# A nanobody against a head decoration protein

Target, a head decoration protein from bacteria: MQASKTMTIEVSEIVDGRHPALIIRKEAVKGKGQIVPGQILAIKDGKVLPYVKGDSTAGTAFGVATTPADTAQGKDDGVNVLVHGTCRAALVVTGSGVADQADLDALALRGVWAF

Starting nanobody, numbered sequentially like the target: QVQLQESGGGLVQAGGSLRLSCAASERTFSTFSMGWFRQGPGKEREFAAAITRDGGSTYYADSVKGRFTISRDNDKNTVYLQMNSLKPDDTAVYYCAAAPSNYESRLLKGRYYAYWGQGTQVTVSS

Computed backbone of the complex, before any changes:
């Protein structure tokens, strides 16, 4: 165990300063690959996973990752997630590429507004 | 899910050339920027080259600039790395990766790449 490990939080790249941000830390569902900063996340049973538009499990936006995570077994998979506030729309992504307007609308319904 | 498969690695003499290919299994390949990373013996994985999703911009690490050329063929869902004037220091496992972002600052950093290949070994003998 590394007691001195430093975590870099890249909040300033994705978060827009127009509205106070609420960022919380969540564990990720294992075996979901790499989570990248700016990625829309869904939530299941208290753990986050990549948002997939239209999916019965992962189709409801929860927030936007502000830090990366490797969800492989045995990795530290904690993710800082913007769950309320404003962010830079050009930097918001899904597993299929840059977020489209429908993706951004889904975030807005959750109180995460991308500009 | 994007699955990436590198090919074209092998043993080559210093001064020689090699072309790596990375085939993607996904019909949305054109929505990703693509990058090549490499990991030499006992070293951390490092950025080598990247190309934006439309092919309009390319970026290179200083250590390979002028010798390596990245290109893509969106009709074949393939990205290439042409490596010329190879040196023993280019010996590494080369990884292809896909990023959903198009921003240069993100394309230089592995943490912005969501999908990775298994890697192909390149060995440059003196």
């Amino acid at each position: 165990m590394q007691a001195s490990k430093t975590m870099t939080i890249e909040v300033s790249e994705i978060v827009d300063g127009r509205h106070p941000a609420l960022i919380i830390r969540k564990e990720a569902v294992k075996g979901k690959g790499q989570i990248v900063p700016g990625q829309i996340l869904a939530i299941k049973d208290g753990k986050v996973l990549p948002y997939v538009k239209g999916d019965s499990t992962a189709g409801t936006a929860f927030g936007v990752a502000t830090t990366p995570a490797d969800t492989a077994q045995g990795k530290d998979d904690g993710v800082n997630v913007l769950v309320h506030g404003t962010c830079r729309a050009a930097l918001v992504v899904t597993g299929s590429g840059v977020a489209d307007q429908a993706d951004l609308d889904a975030l807005a319904l959750r109180g995460v507004w991308a500009f | 899910q994007v699955q990436l498969q590198e090919s074209g690695g092998g043993l080559v003499q210093a001064g020689g050339s090699l072309r790596l290919s990375c085939a993607a299994s996904e019909r949305t390949f054109s929505t990703f920027s693509m990058g090549w990373f490499r990991q030499g013996p006992g070293k951390e994985r490092e950025f080598a080259a990247a190309i934006t999703r439309d092919g309009g911009s390319t970026y290179y690490a200083d250590s390979v600039k002028g010798r390596f050329t990245i290109s893509r063929d969106n009709d074949k869902n393939t990205v290439y790395l042409q490596m010329n004037s190879l040196k023993p220091d280019d010996t590494a496992v080369y990884y292809c990766a896909a990023a959903p972002s198009n921003y240069e600052s993100r394309l230089l950093k592995g943490r912005y790449y969501a999908y990775w290949g298994q890697g192909t070994q390149v060995t440059v003998s003196s």

The site consisted mostly of target loops, including E13–I14, Q34–P37, P68 and V93–V98, along with helical L91. The nanobody approached it mainly through CDR3, with CDR1 beside target G95 and S96. All structures and effects described here were computed, and binding was never measured. Each variant was compared with the parent sequence, the best design up to that point.

## CDR3 and CDR1 around target L91 and S96

The first variant was Y103L+Y113E. In CDR3, Y103 rested against target L91, while Y113 only grazed target Q34 and V36. The pair was predicted to weaken binding greatly. No reliable binding arrangement emerged, leaving the cause unclear.

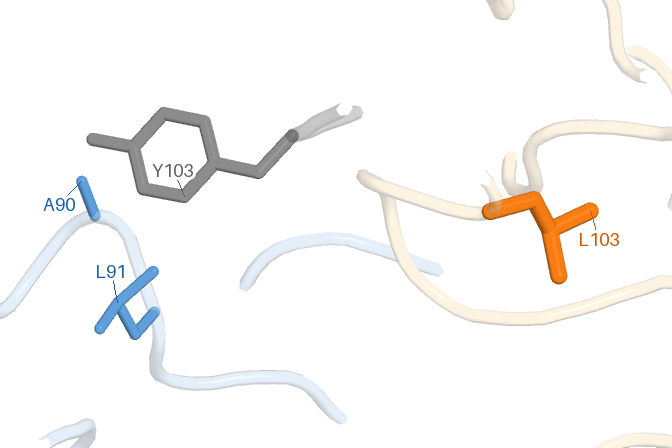
Y103L near target A90 and L91, overlaid on the parent pose, with the old side chain gray, the new one orange and target residues blue. Throughout, dashed lines are the polar contacts of just the one model drawn; some don't hold up in repeat predictions, and the text doesn't count them.

Y103F+A114P removed the hydroxyl from the ring beside target L91 and put proline where CDR3 brushed target Q34 and V36. The calculation strongly disfavored it, and the nanobody could not be placed with confidence. Proline may have distorted the loop, but neither mutation was tested alone.

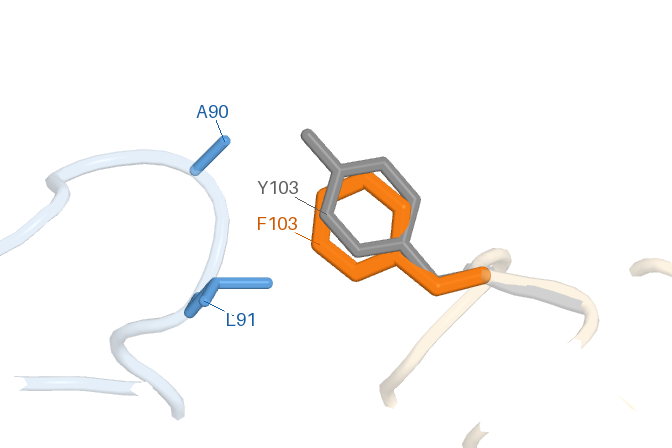
Y103F beside target A90 and L91, overlaid on the parent pose.

T31Y+Y113F replaced a CDR1 threonine that hydrogen-bonded to the backbone of target S96, and again changed the peripheral Y113. This was predicted to be very damaging. The pose was uncertain, though a bulky tyrosine would plausibly struggle to reproduce threonine's short-range bond.

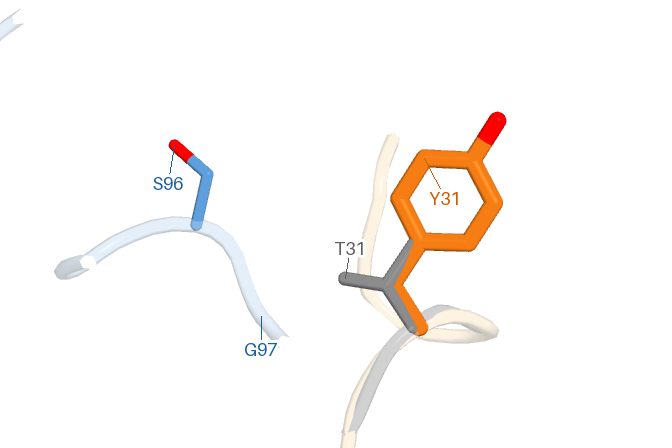
T31Y near target S96 and G97, overlaid on the parent pose.

## CDR3 across target E13, P37 and G95

R106W changed a CDR3 arginine that formed a salt bridge with target E13, hydrogen-bonded to the backbones of target P37 and L91, and leaned on L91. The mutation was predicted to weaken binding. The nanobody shifted, W106 touched only target P37, and binder Y112 lost its hydrogen bond to target E13. Tryptophan apparently failed to replace arginine's polar anchoring in this background.

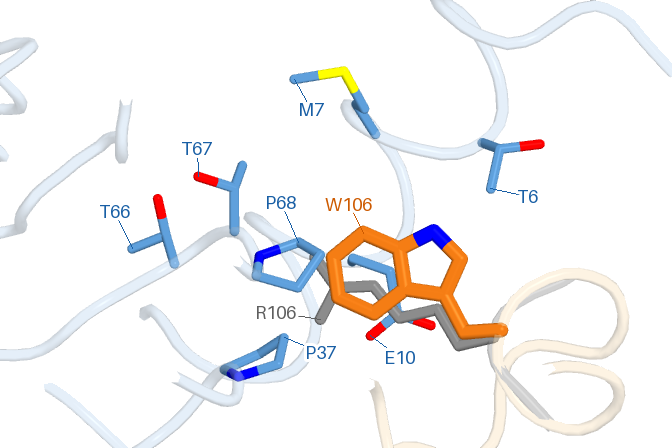
R106W with target T6, M7, E10, P37 and T66–P68, the old binder overlaid on the new pose.

Y103F+Y115L altered the ring against target L91 and a CDR3 tyrosine that hydrogen-bonded to the backbone of target G95. The calculation disfavored the pair. Leucine has no side-chain hydrogen-bonding group, but without a trustworthy pose this explanation remained tentative.

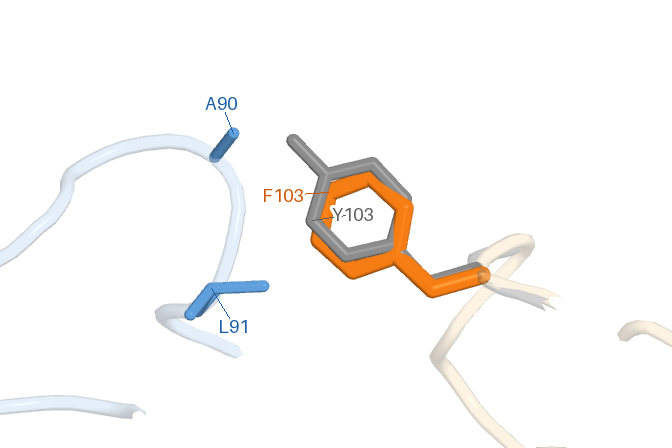
Y103F next to target A90 and L91, overlaid on the parent pose.

R106W+A114L again replaced the arginine bridging to target E13, while enlarging the alanine that skimmed target Q34 and V36. It was predicted to strengthen binding and became the parent sequence. W106 hydrogen-bonded to target E13 and lay against I14, P37 and L91, while L114 covered target Q34, V36 and G95. Binder Y103 gained contact with target E13, although Y112 lost its hydrogen bond there. Since R106W alone had been disfavored, leucine made the difference, perhaps by holding the loop where tryptophan could fit.

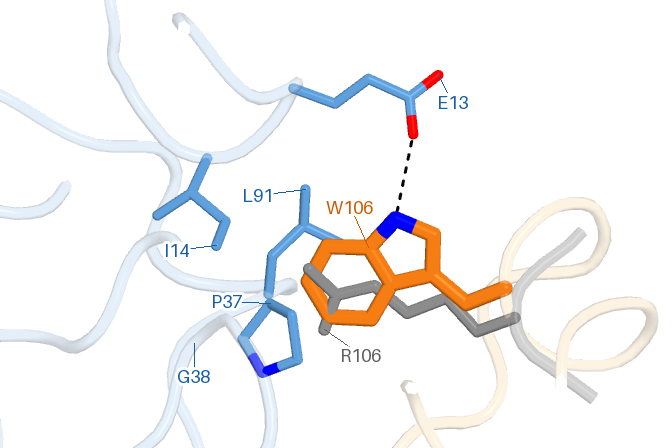
R106W among target E13, I14, P37, G38 and L91.

## CDR3 along target V93–V98 and P68

P100L+Y115E changed the tyrosine bonded to target G95 and a CDR3 proline that sat against target V93 and G97, its backbone hydrogen-bonded to that of target V98. A large loss of binding was predicted. No dependable pose was found, and either mutation could have unsettled the contact with this target loop.

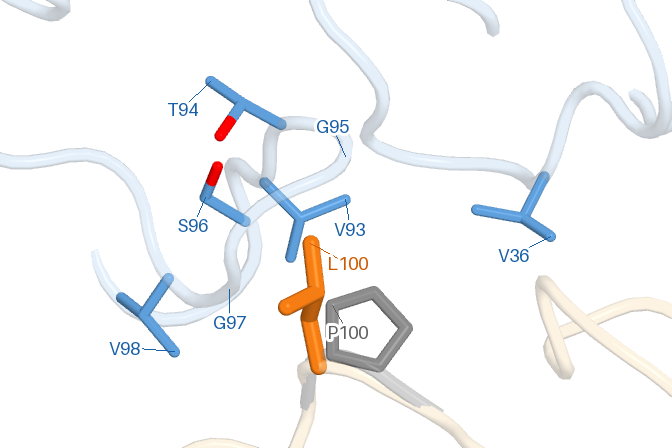
P100L near target V36 and V93–V98, overlaid on the parent pose.

In N102P+R111A, the CDR3 asparagine had no stable target partner, and the arginine by now touched only target P68. The calculation favored this variant, and both mutations were carried forward. P102 met target V98, while A111 kept the P68 contact. Proline may have stiffened the loop while adding nonpolar contact, and the long arginine seemed dispensable, but their contributions were not separated.

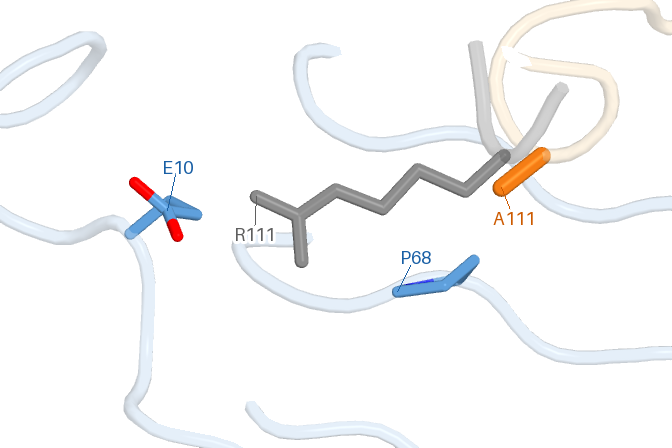
R111A near target E10 and P68.

P100L was then tried alone, replacing the proline against target V93 and G97. It was predicted to weaken binding sharply, even with Y115 intact. The pose was again unreliable. Proline restricts backbone rotation, so it may have held CDR3 in shape for the hydrogen bond to target V98.

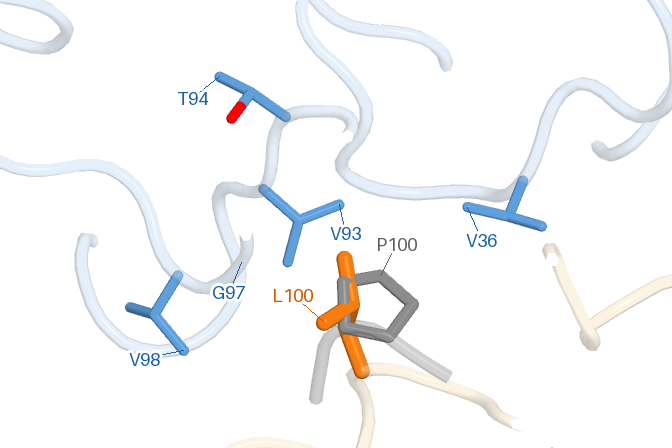
P100L with target V36, V93, T94, G97 and V98.

P100F put an aromatic ring at the same position beside target V93 and G97. This was strongly disfavored by the calculation and gave no convincing pose. Both replacements were hydrophobic, suggesting that proline's compact shape or rigidity mattered more than nonpolar surface.

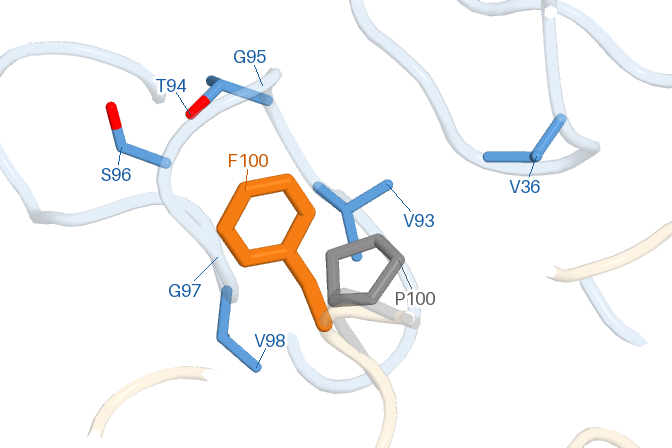
P100F near target V36 and V93–V98, overlaid on the parent pose.

## Positions 103 and 106 at target E13

Y103R+W106R replaced the tyrosine on target L91 and the tryptophan that bonded to target E13 and touched I14, P37 and L91. The exchange was predicted to be tolerated, with about the same binding, and was not kept. Both arginines touched target L91, but only R106 formed a salt bridge with E13. Contacts from position 106 to target I14 and P37 disappeared, as did that between binder L114 and target Q34. The new charge pairing may have offset the lost packing.

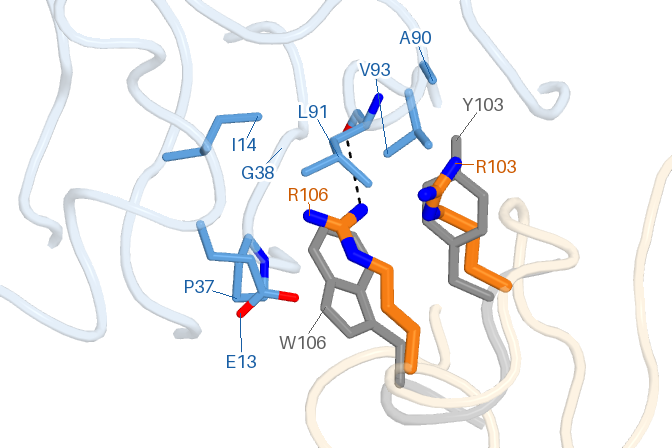
Y103R+W106R with target E13, I14, P37, G38, A90, L91 and V93.

Y103R alone replaced the tyrosine on target L91 while retaining W106. It was predicted to be advantageous and entered the parent sequence. R103 kept the L91 contact and formed a salt bridge with target E13, against which W106 now also nestled. Arginine likely suited this spot because its hydrocarbon stem could meet leucine while its charged tip reached glutamate. Comparison with the preceding variant also favored tryptophan at 106 when R103 was present.

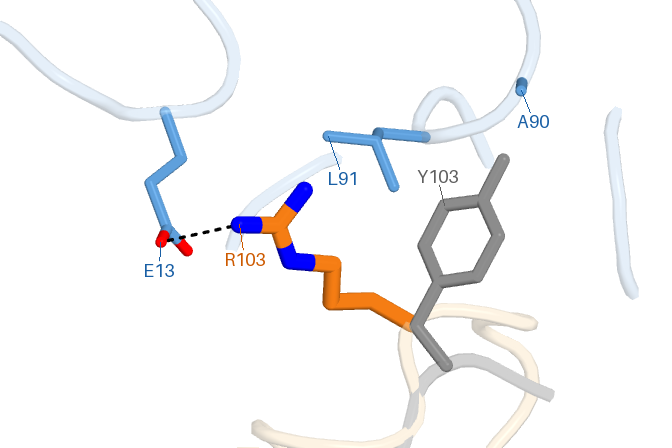
Y103R beside target E13, A90 and L91.

## Around target V98, P37 and Q34

P102W+Y112L changed the proline on target V98 and the CDR3 tyrosine on target P37. The pair was predicted to be severely damaging. W102 lay against target P37, L91 and V93 instead of V98, L112 still touched P37, and the backbone of binder A111 gained a hydrogen bond to target Q34. However, W106 lost its hydrogen bond to target E13. The large new ring may have crowded its neighbors, though the loss of Y112 could also have contributed.

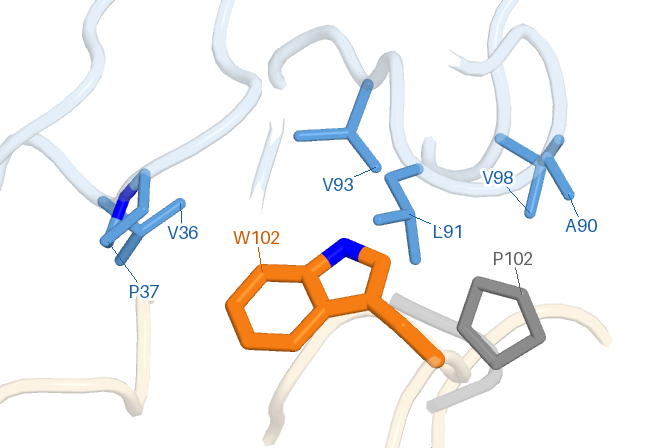
P102W among target V36, P37, A90, L91, V93 and V98.

R53L+G55D moved to CDR2, where R53 lightly brushed target V98 and G55 had no lasting contact. The calculation disfavored it. Neither new residue engaged the target steadily, and binder P102 lost contact with target V98, suggesting an indirect effect on CDR3.

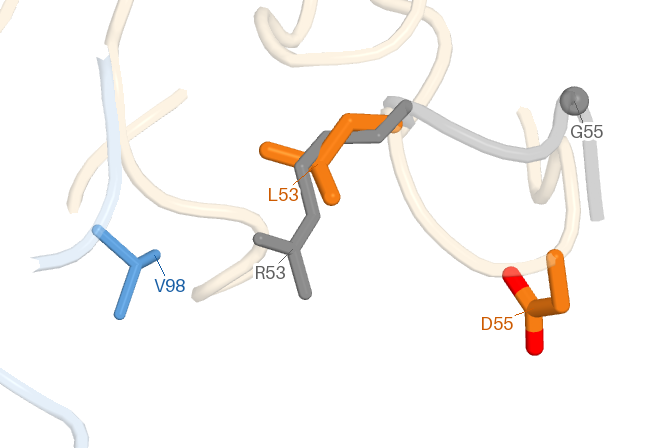
R53L+G55D with target V98.

P102G+R103K replaced the proline on target V98 and the arginine that met target E13 and L91. Weaker binding was predicted. K103 kept both interactions, but G102 had no steady partner, binder L114 lost target Q34, and binder Y115 no longer rested on target G95. Glycine may have loosened the loop, although lysine could not be cleared of a role.

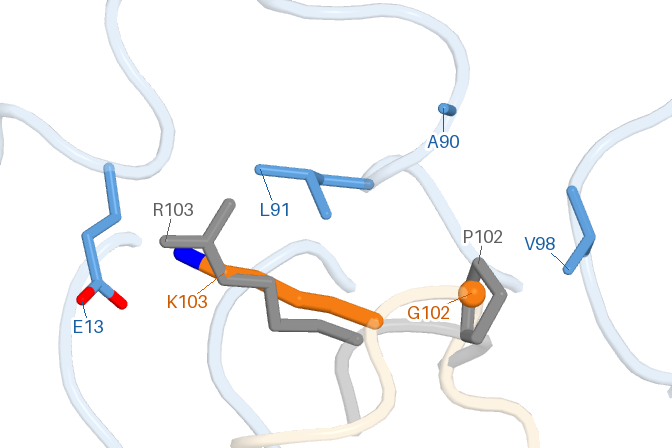
P102G+R103K with target E13, A90, L91 and V98.

F32L+L114R changed the CDR1 ring against target S96 and the leucine covering target Q34, V36 and G95. This was predicted to weaken binding. L32 still touched target S96, whereas R114 traded leucine's packing for hydrogen bonds to the backbones of target K32 and Q34. Those exposed bonds may have been worth less than the nonpolar contact, but F32L could share the cost.

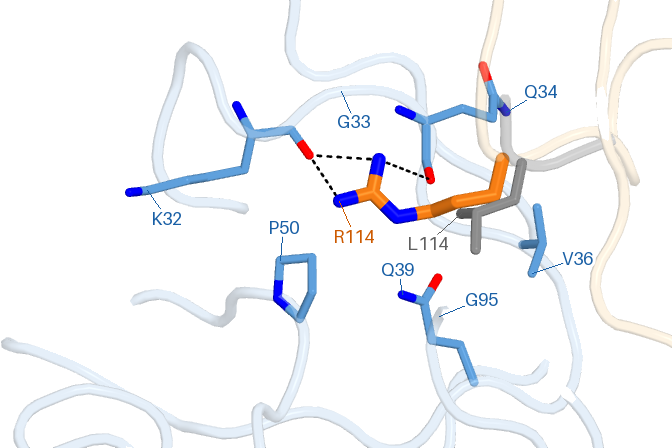
L114R near target K32–Q34, V36, Q39, P50 and G95.

G110S added a small polar side chain at a CDR3 position with no persistent target contact. It was predicted to leave binding essentially unchanged and was not kept. Serine also found no partner, consistent with a position outside the interface.

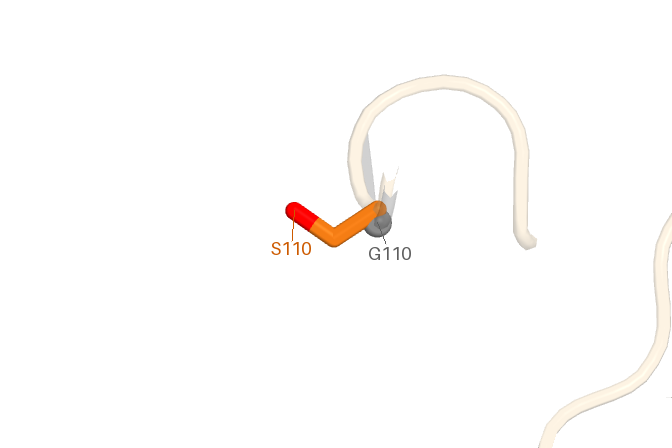
G110S, with no target residue near enough to be drawn.

## What the target wants from a binder

The best design carried N102P+Y103R+R106W+R111A+A114L. Its interface was modelled with confidence, and its predicted binding was far stronger than the starting nanobody's.

Final sequence: QVQLQESGGGLVQAGGSLRLSCAASERTFSTFSMGWFRQGPGKEREFAAAITRDGGSTYYADSVKGRFTISRDNDKNTVYLQMNSLKPDDTAVYYCAAAPSPRESWLLKGAYYLYWGQGTQVTVSS

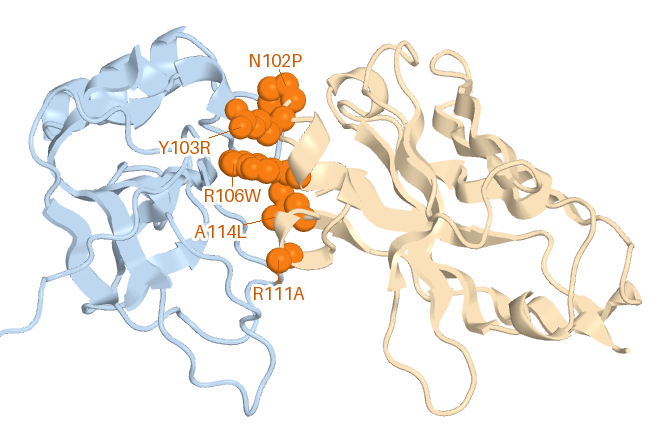
The whole final complex, with the target pale blue, the binder pale orange and side chains that differ from the start as orange spheres.

The predictions favor a binder that satisfies target E13 while covering the nonpolar surface around it. Arginine at 103 supplies a salt bridge and contact with target L91. Tryptophan at 106 supplies a hydrogen bond and covers target I14 and L91, but was favored only alongside leucine at 114, which covers target Q34, V36 and G95.

Along target V93–V98, the predictions favor proline at 100 and, less certainly, at 102. Binder T31 and Y115 hydrogen-bond to this loop's backbone, while F32 rests on target S96 and Y112 on target P37. These seem worth keeping, though they were only changed in pairs. Alanine appears sufficient at 111, and 110 accepts glycine or serine.

The clearest thing to avoid is a larger hydrophobic residue in place of P100. Paired mutations also argue against tryptophan or glycine at 102, proline or arginine at 114, and leucine or glutamate at 115. Throughout, new contacts were no guarantee of better predicted binding when existing ones were lost.